Interviewer: The target is a protein from the uncultured bacterium plasmid pRGI00071.

Target sequence: MNDSKDKLNSLINFLLALDEEEIFKEITFIDGAEGKYFVSNRGRVLSLTRNTPHILKPFICGNTGNNKGYEYVSICGKDRKINRLVALAFLPNPDGKPLVDHIDEDKHNNNLSNLQWLTPSENIRKHYRKAKQEE

Starting minibinder: MNTKYLKAKLRLIKSIPGFELFVDSVAHQIEVATESGYSVEAVILAILEVGFEGATEDQRQELLDAFRESGYDPEDAVALL

Folding the sequences together gives this model.
């Protein structure tokens, strides 16, 4: 049996079994990831680097600093924030804003609907308004 | 049964492995989709609609031939396009 045929059939089985609202897009913005890695509107990362398609298990990177609590996957030898992968694949960014914000502030919630591009000043204002309201 | 969501999934199959492998796998696509409850006729029509999007005349013929080589007659579905 042709191993390439088995890999194709496994991919077809996976794609046809997807929930109707989950969509995957190719990760085209990482050199070496083309055709191998895809990210969904639900924050799942599909890898085709092995014999069967599989979803990468996220990990939490860093115990301190600005990166604390974010979910990551490893792609092409580097740790990548899942929220950023989703936003780069799905969210237009005509103003070139550098930050990807979790709207509900739950860093585990990487659904597309919970992500937005922000400038640093917008991010600071959001945090300040939130802290003020909690007083 | 509404084939809107089936076609969305078929578009992923066409885009990720590409047109040639999408064509080469029509029998498997039919088998898996019918296990989910779609009729063979609805699946053939959905595959044709997705496969014909942006297709050249040669690509359309290649897809029709793939159905025939797999033992399926696409002609009723073609008439509905």
């Amino acid at each position: 049996m042709n191993d390439s045929k088995d890999k194709l059939n496994s991919l077809i089985n996976f794609l046809l079994a997807l929930d109707e609202e989950e969509i995957f897009k190719e990760i085209t913005f990482i050199d070496g990831a083309e055709g191998k890695y895809f990210v969904s509107n639900r924050g799942r990362v599909l890898s085709l680097t092995r014999n069967t398609p599989h979803i990468l298990k996220p990990f939490i990177c860093g115990n301190t600093g600005n990166n604390k609590g974010y979910e990551y996957v490893s792609i092409c030898g580097k740790d990548r924030k899942i929220n950023r992968l989703v936003a780069l694949a799905f969210l237009p960014n005509p103003d070139g804003k550098p930050l990807v914000d979790h709207i509900d502030e739950d860093k585990h919630n990487n659904n597309l609907s919970n992500l937005q591009w922000l400038t640093p000043s917008e991010n600071i204002r959001k945090h300040y308004r939130k802290a003020k309201q909690e007083e | 049964m509404n084939t809107k969501y089936l076609k969305a999934k078929l578009r992923l199959i066409k885009s990720i492995p590409g047109f040639e492998l999408f064509v080469d796998s029509v029998a498997h696509q039919i088998e898996v989709a019918t296990e989910s409850g779609y009729s063979v006729e609805a699946v053939i029509l959905a595959i044709l609609e997705v496969g014909f999007e942006g297709a050249t005349e040669d690509q359309r013929q290649e897809l029709l031939d793939a159905f025939r080589e797999s033992g399926y007659d696409p002609e009723d579905a073609v008439a509905l396009l």

Designer: All structures and outcomes here are computed rather than measured, so any statement about binding is a prediction.

Interviewer: What does L21D do? The binder's Leu21, in helix 2, only grazes the target's Leu8.

Designer: Computed binding goes up sharply, and this design becomes the parent. Asp21 rests against Leu8, and the binder's Pro17 reaches the target's Leu11. Aspartate is no natural partner for leucine, so the gain may reflect how the binder seats itself.

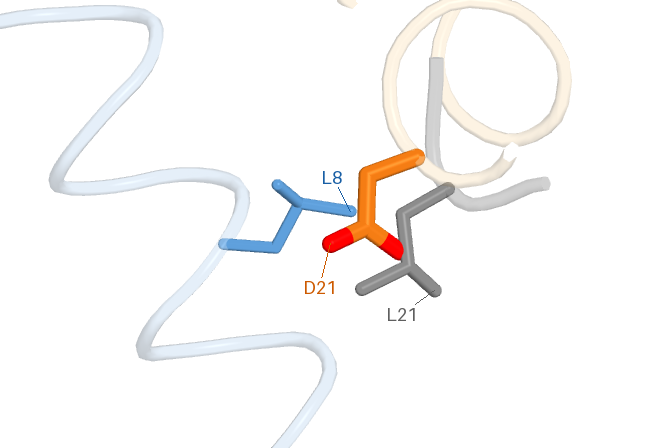
L21D beside the target's Leu8, with the old side chain gray, the new one orange and target residues blue. The close-ups each come from a single predicted structure, whose polar contacts are dashed; the text counts only contacts that most of the models share.

Interviewer: And K9R? Lys9, in helix 1, lies against the target's Leu16 and hydrogen-bonds to the backbone there and at Leu18.

Designer: It ranks far lower. Arg9 bonds to the target's backbone at Leu18, Glu20 and Glu22, but the binder shifts, and its Ile13 and Ile16 leave the target's Leu15. The bulkier charged group probably finds its partners at the expense of hydrophobic packing.

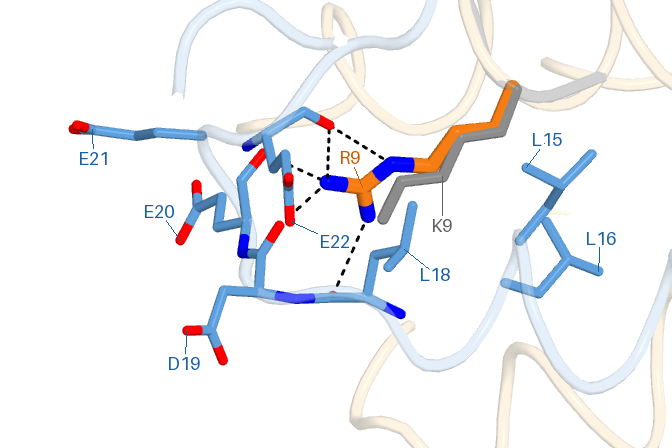
K9R with target Leu15, Leu16 and Leu18 through Glu22, the old binder overlaid on the new pose.

Interviewer: What about A8E+V23A? Neither Ala8 in helix 1 nor Val23 in helix 2 steadily touches the target.

Designer: The pair is much less likely to bind, by the model, which finds no reliable placement for it. The contacts don't explain this, and neither edit can be singled out.

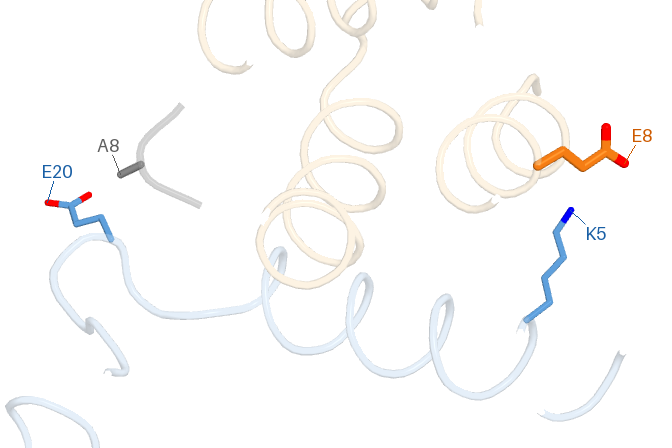
A8E near target Lys5 and Glu20, the variant overlaid on the parent's pose.

Interviewer: In helix 1, Pro17 sits against the target's Leu8 and Leu11. How does P17A fare?

Designer: It comes out ahead in the prediction and is carried forward. Ala17 only brushes Leu8, but the binder's Tyr5 gains the target's Glu21, and Lys9 moves its backbone bonding toward the target's Asp19. Removing the rigid proline may let the helix settle more comfortably.

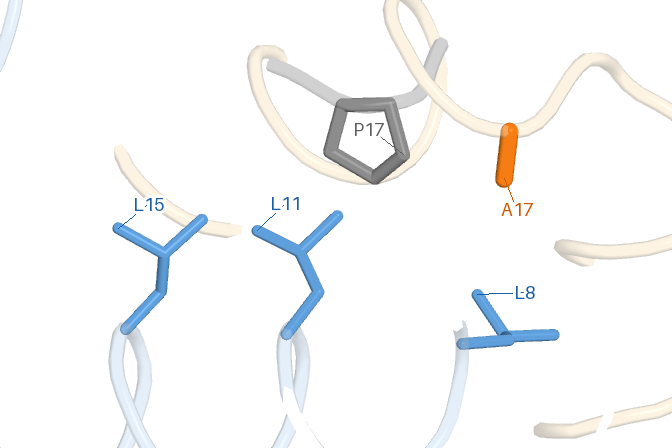
P17A with the target's Leu8, Leu11 and Leu15.

Interviewer: Then A17E, replacing that alanine and its light touch on Leu8?

Designer: That is predicted to weaken binding. Glu17 reaches both Leu8 and Leu11, while the binder's Gln29 loses the target's Leu16. Proline also reaches both leucines and trails alanine, so a small side chain seems to suit this spot.

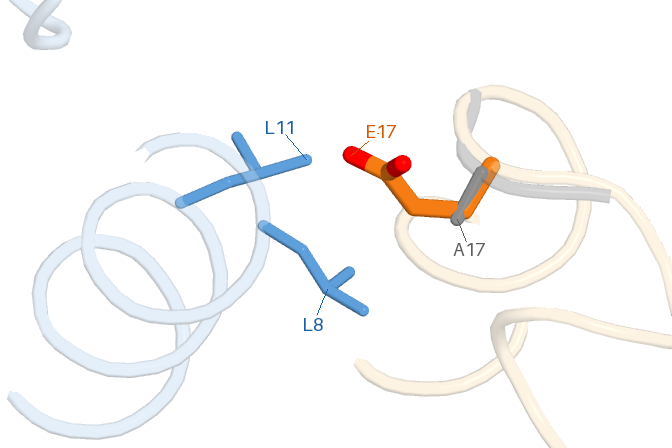
A17E with the target's Leu8 and Leu11.

Interviewer: What happens with Y38M? Tyr38 is in a binder loop and just skims the target's Glu20.

Designer: Computed binding drops steeply. Met38 has no lasting target contact, and the binder's Gln29 again leaves Leu16. Such small changes hardly explain the drop; perhaps the ring supports the binder's own shape.

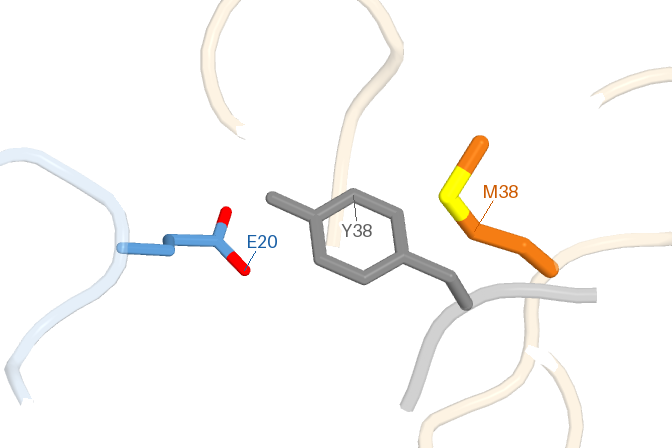
Y38M near the target's Glu20.

Interviewer: Ser36, in helix 2, hydrogen-bonds to the backbone of the target's Leu16. What about S36T?

Designer: The design ranks lower. Thr36 keeps a hydroxyl but loses the bond, merely grazing the target's Leu16 and Ala17. The binder's Leu10 also loses Leu16, and Lys9 its bond to Glu20. Threonine's branch may keep the hydroxyl from lining up.

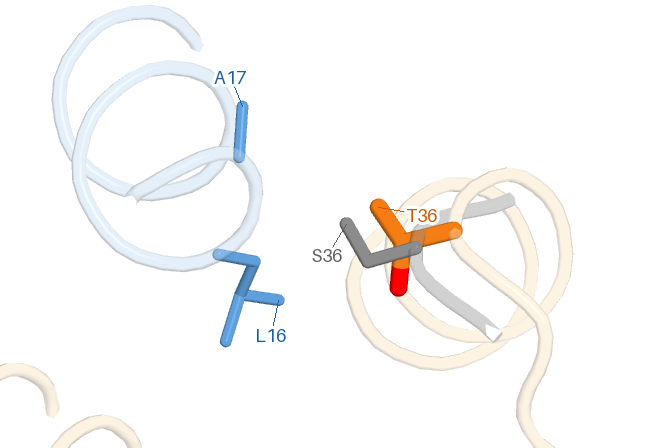
S36T with the target's Leu16 and Ala17.

Interviewer: And Y5M? Tyr5, in helix 1, lies along the target's Glu20, Glu21 and Ile23.

Designer: The model makes it far less likely to bind. Met5 touches the same residues, but the binder's Lys9 loses its backbone bonds to Asp19 and Glu20, and Leu10 comes off Leu16. A flat ring may brace this target loop better than a flexible chain.

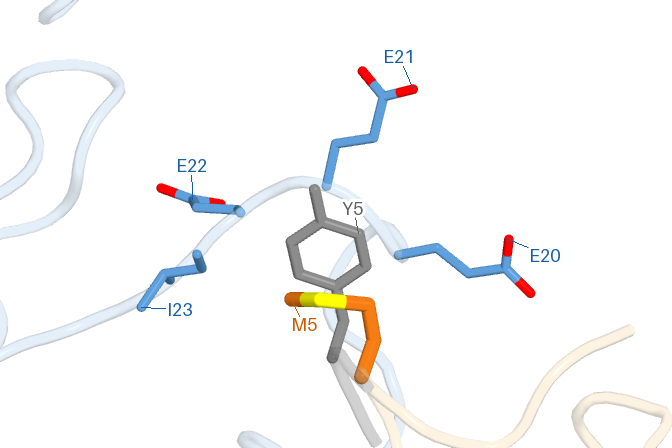
Y5M with the target's Glu20, Glu21, Glu22 and Ile23.

Interviewer: The binder's Ile16, in helix 1, nestles among the target's Leu11, Phe38 and Leu48. What does I16E do?

Designer: It falls far behind in the prediction, with no dependable bound arrangement. The likely cause is the cost of burying a carboxylate among hydrophobic side chains that cannot offset its charge.

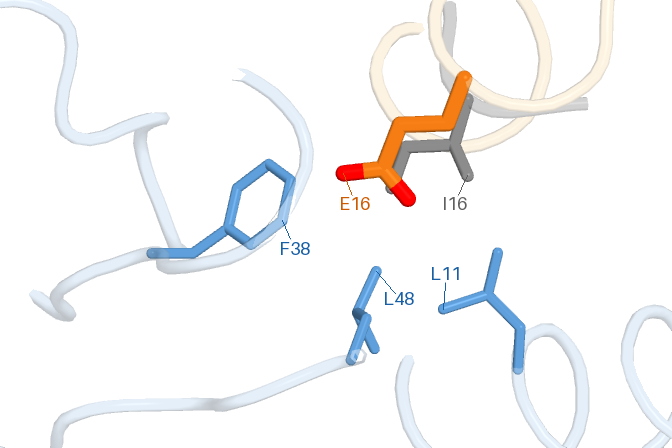
I16E with target Leu11, Phe38 and Leu48, the variant overlaid on the parent's pose.

Interviewer: How about S36L, at the serine that bonds to the backbone of the target's Leu16?

Designer: Computed binding goes down. Leu36 leans on Leu16 but cannot make that hydrogen bond, and the binder's Lys9 loses its bonds to Asp19 and Glu20. Together with threonine, this suggests the spot favors a small, well-aimed hydroxyl.

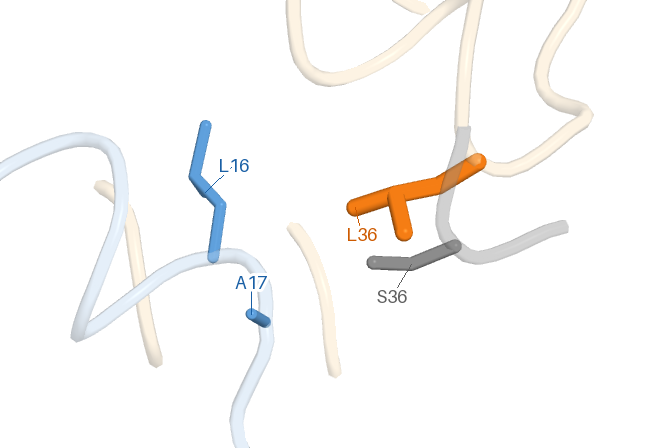
S36L with the target's Leu16 and Ala17.

Interviewer: Gln29, in helix 2, rests on the target's Ile12 and Leu16. What comes of Q29M?

Designer: It ranks about level, so the parent stays. Met29 covers the same residues, while contact with the target's Leu8 passes from the binder's Asp21 to Ala17. The similar length of the side chains may matter more than their polarity.

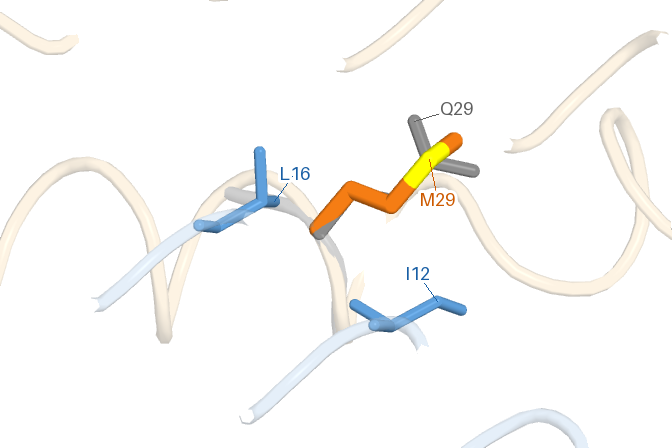
Q29M with the target's Ile12 and Leu16.

Interviewer: What about L12A+Y38E? Leu12, in helix 1, meets the target's Leu15, Phe24 and Phe38, while the binder's Tyr38 skims Glu20.

Designer: Together they are predicted to weaken binding greatly. Ala12 keeps Leu15 but misses both phenylalanines, and Glu38 makes no steady contact. Lost packing and an added charge near the target's acidic loop are both plausible causes, which this design cannot separate.

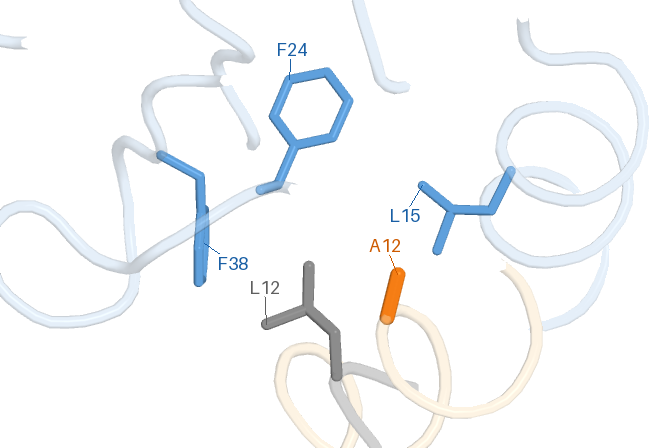
L12A, from the paired edit, with the target's Leu15, Phe24 and Phe38.

Interviewer: And L12A alone, at the leucine spanning the target's Leu15, Phe24 and Phe38?

Designer: It ranks far lower, so this edit suffices for a large loss. Ala12 scarcely reaches Leu15, and the binder's Lys9 again loses its bonds to Asp19 and Glu20. A methyl group probably leaves a hollow where leucine fills the space beside the rings.

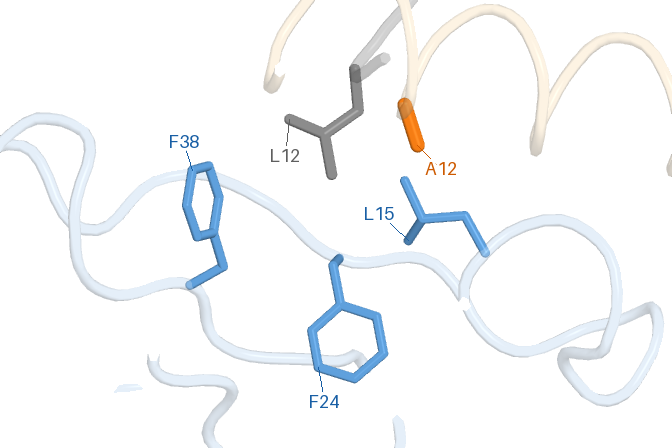
L12A alone, with the target's Leu15, Phe24 and Phe38.

Interviewer: What does H28V+A33F do in helix 2? His28 contacts the target's Asn9 and Ile12 and hydrogen-bonds to Asn13, while Ala33 brushes Leu16.

Designer: The design is much less likely to bind, by the model, and has no trustworthy pose. Valine cannot make histidine's hydrogen bond, and phenylalanine may crowd the interface. Either or both could be responsible.

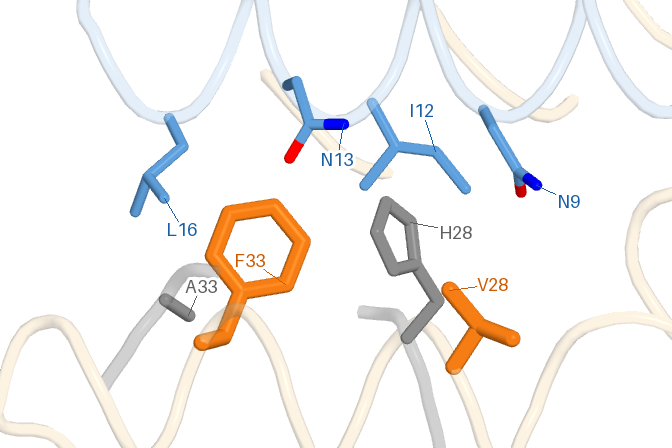
H28V+A33F with the target's Asn9, Ile12, Asn13 and Leu16.

Interviewer: And Y5F+K9N? Tyr5 lies along the target's Glu20, Glu21 and Ile23; Lys9 touches Leu18 and bonds to the backbone of Asp19 and Glu20.

Designer: It comes out behind in the prediction. Phe5 keeps the ring's contacts, while Asn9 instead touches the target's Ile23 and bonds to the backbone of Glu22. Losing lysine's reach and charge beside an acidic loop may hurt, but so may losing tyrosine's hydroxyl.

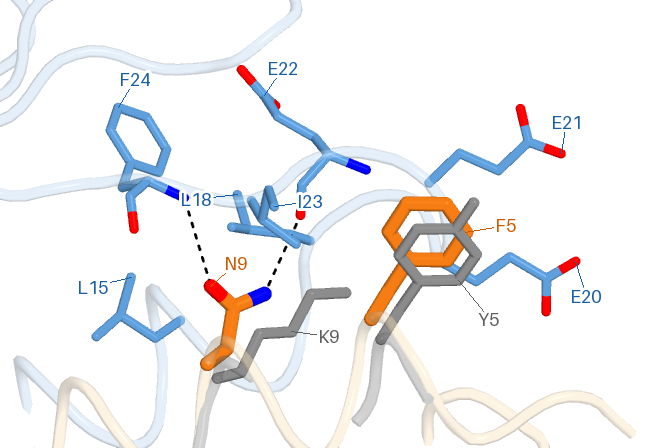
Y5F+K9N with target Leu15, Leu18 and Glu20 through Phe24.

Interviewer: How does N2K+L6F fare? Asn2, in the binder's opening loop, grazes the target's Glu20, and Leu6, in helix 1, grazes Leu16.

Designer: Computed binding goes up, making this the parent. Lys2 lies against Glu20 and Glu21, bonding to the first through its own backbone and forming a salt bridge with the second, though Tyr5 gives up Glu20. Phe6 settles onto the target's Leu16. Charge pairing and a broader hydrophobic face could each help, and neither edit is tested alone.

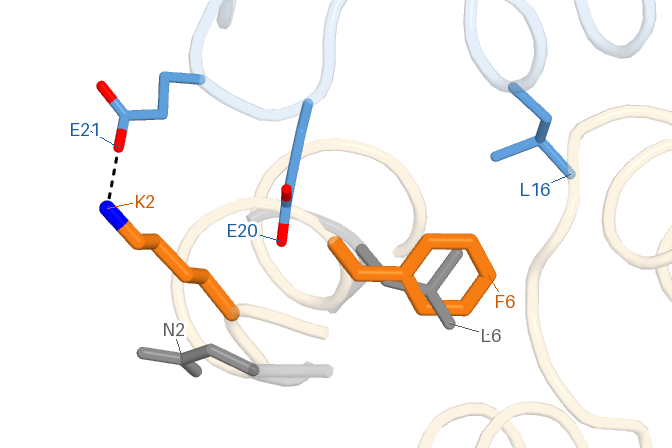
N2K+L6F with the target's Leu16, Glu20 and Glu21.

Interviewer: What about L10F+I13V in helix 1? Leu10 touches the target's Leu16, and Ile13 touches Ile12, Leu15 and Leu16.

Designer: That design ranks far lower. Phe10 and Val13 keep the same partners, but the binder's Lys2 loses its backbone bond and its packing against the glutamates. Reshaping the hydrophobic face may tilt the helix, though the effect can't be assigned to either edit.

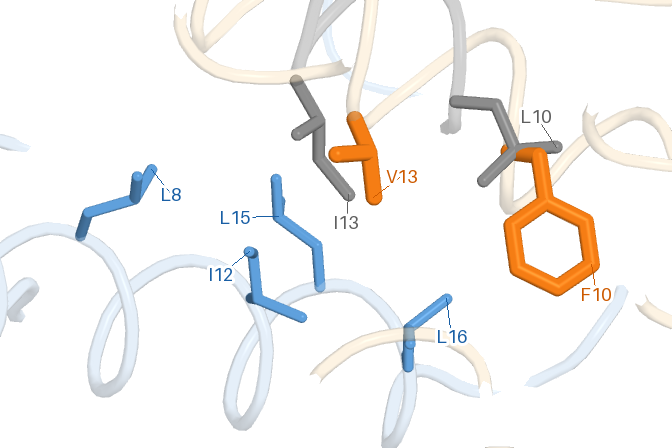
L10F+I13V with the target's Leu8, Ile12, Leu15 and Leu16.

Interviewer: And Q29M on this parent, where Gln29 still rests on the target's Ile12 and Leu16?

Designer: Predicted binding is essentially unchanged, and the edit is not kept. Met29 holds both contacts, while the binder's Leu10 loses Leu16 and Asp21 loses Leu8. Either side chain seems able to cover this patch.

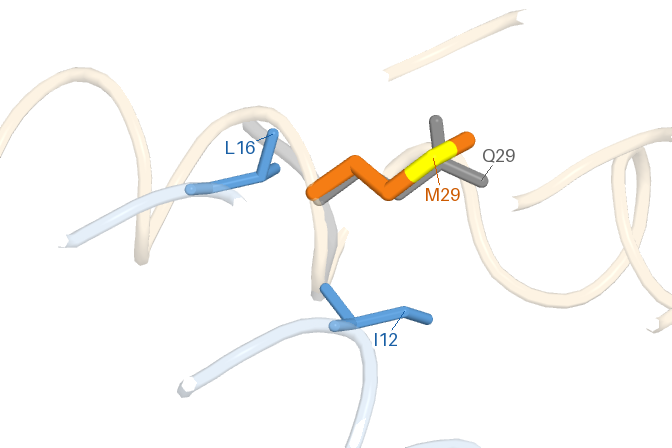
Q29M in the newer parent, with the target's Ile12 and Leu16.

Interviewer: Which design is best overall?

Designer: The one carrying N2K+L6F+P17A+L21D, which ranks far above the start and has a confidently predicted interface.

Its sequence: MKTKYFKAKLRLIKSIAGFEDFVDSVAHQIEVATESGYSVEAVILAILEVGFEGATEDQRQELLDAFRESGYDPEDAVALL

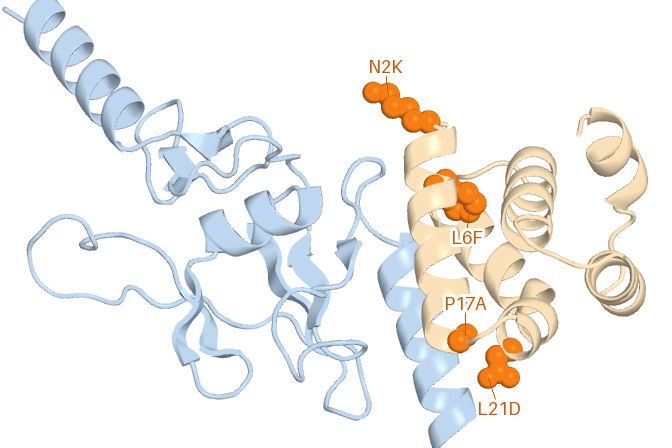
The final complex, with the target pale blue, the binder pale orange and side chains that differ from the start as orange spheres.

Interviewer: So what does this target want from a binder?

Designer: The predictions favor a hydrophobic face on helix 1. The binder's Leu12 and Ile16 fill the patch formed by the target's Leu11, Leu15, Phe24, Phe38 and Leu48, while Phe6, Leu10 and Ile13 gather around its Leu16. For the target's acidic loop, they favor Lys9 bonding to the backbone, Tyr5 alongside, and Lys2 pairing with Glu21, although Lys2 is only tested with Phe6.

Near the target's Leu8, they prefer a small Ala17 and Asp21 over leucine. In helix 2, His28 and Ser36 supply hydrogen bonds, and position 29 accepts glutamine or methionine.

They disfavor shrinking the binder's Leu12, putting glutamate at 16 or 17, enlarging Ser36, swapping Lys9 for arginine, and trading Tyr5 or Tyr38 for methionine. Extra contact alone does not raise predicted binding, especially when it comes at the cost of the hydrophobic packing or the bonds to the target's backbone.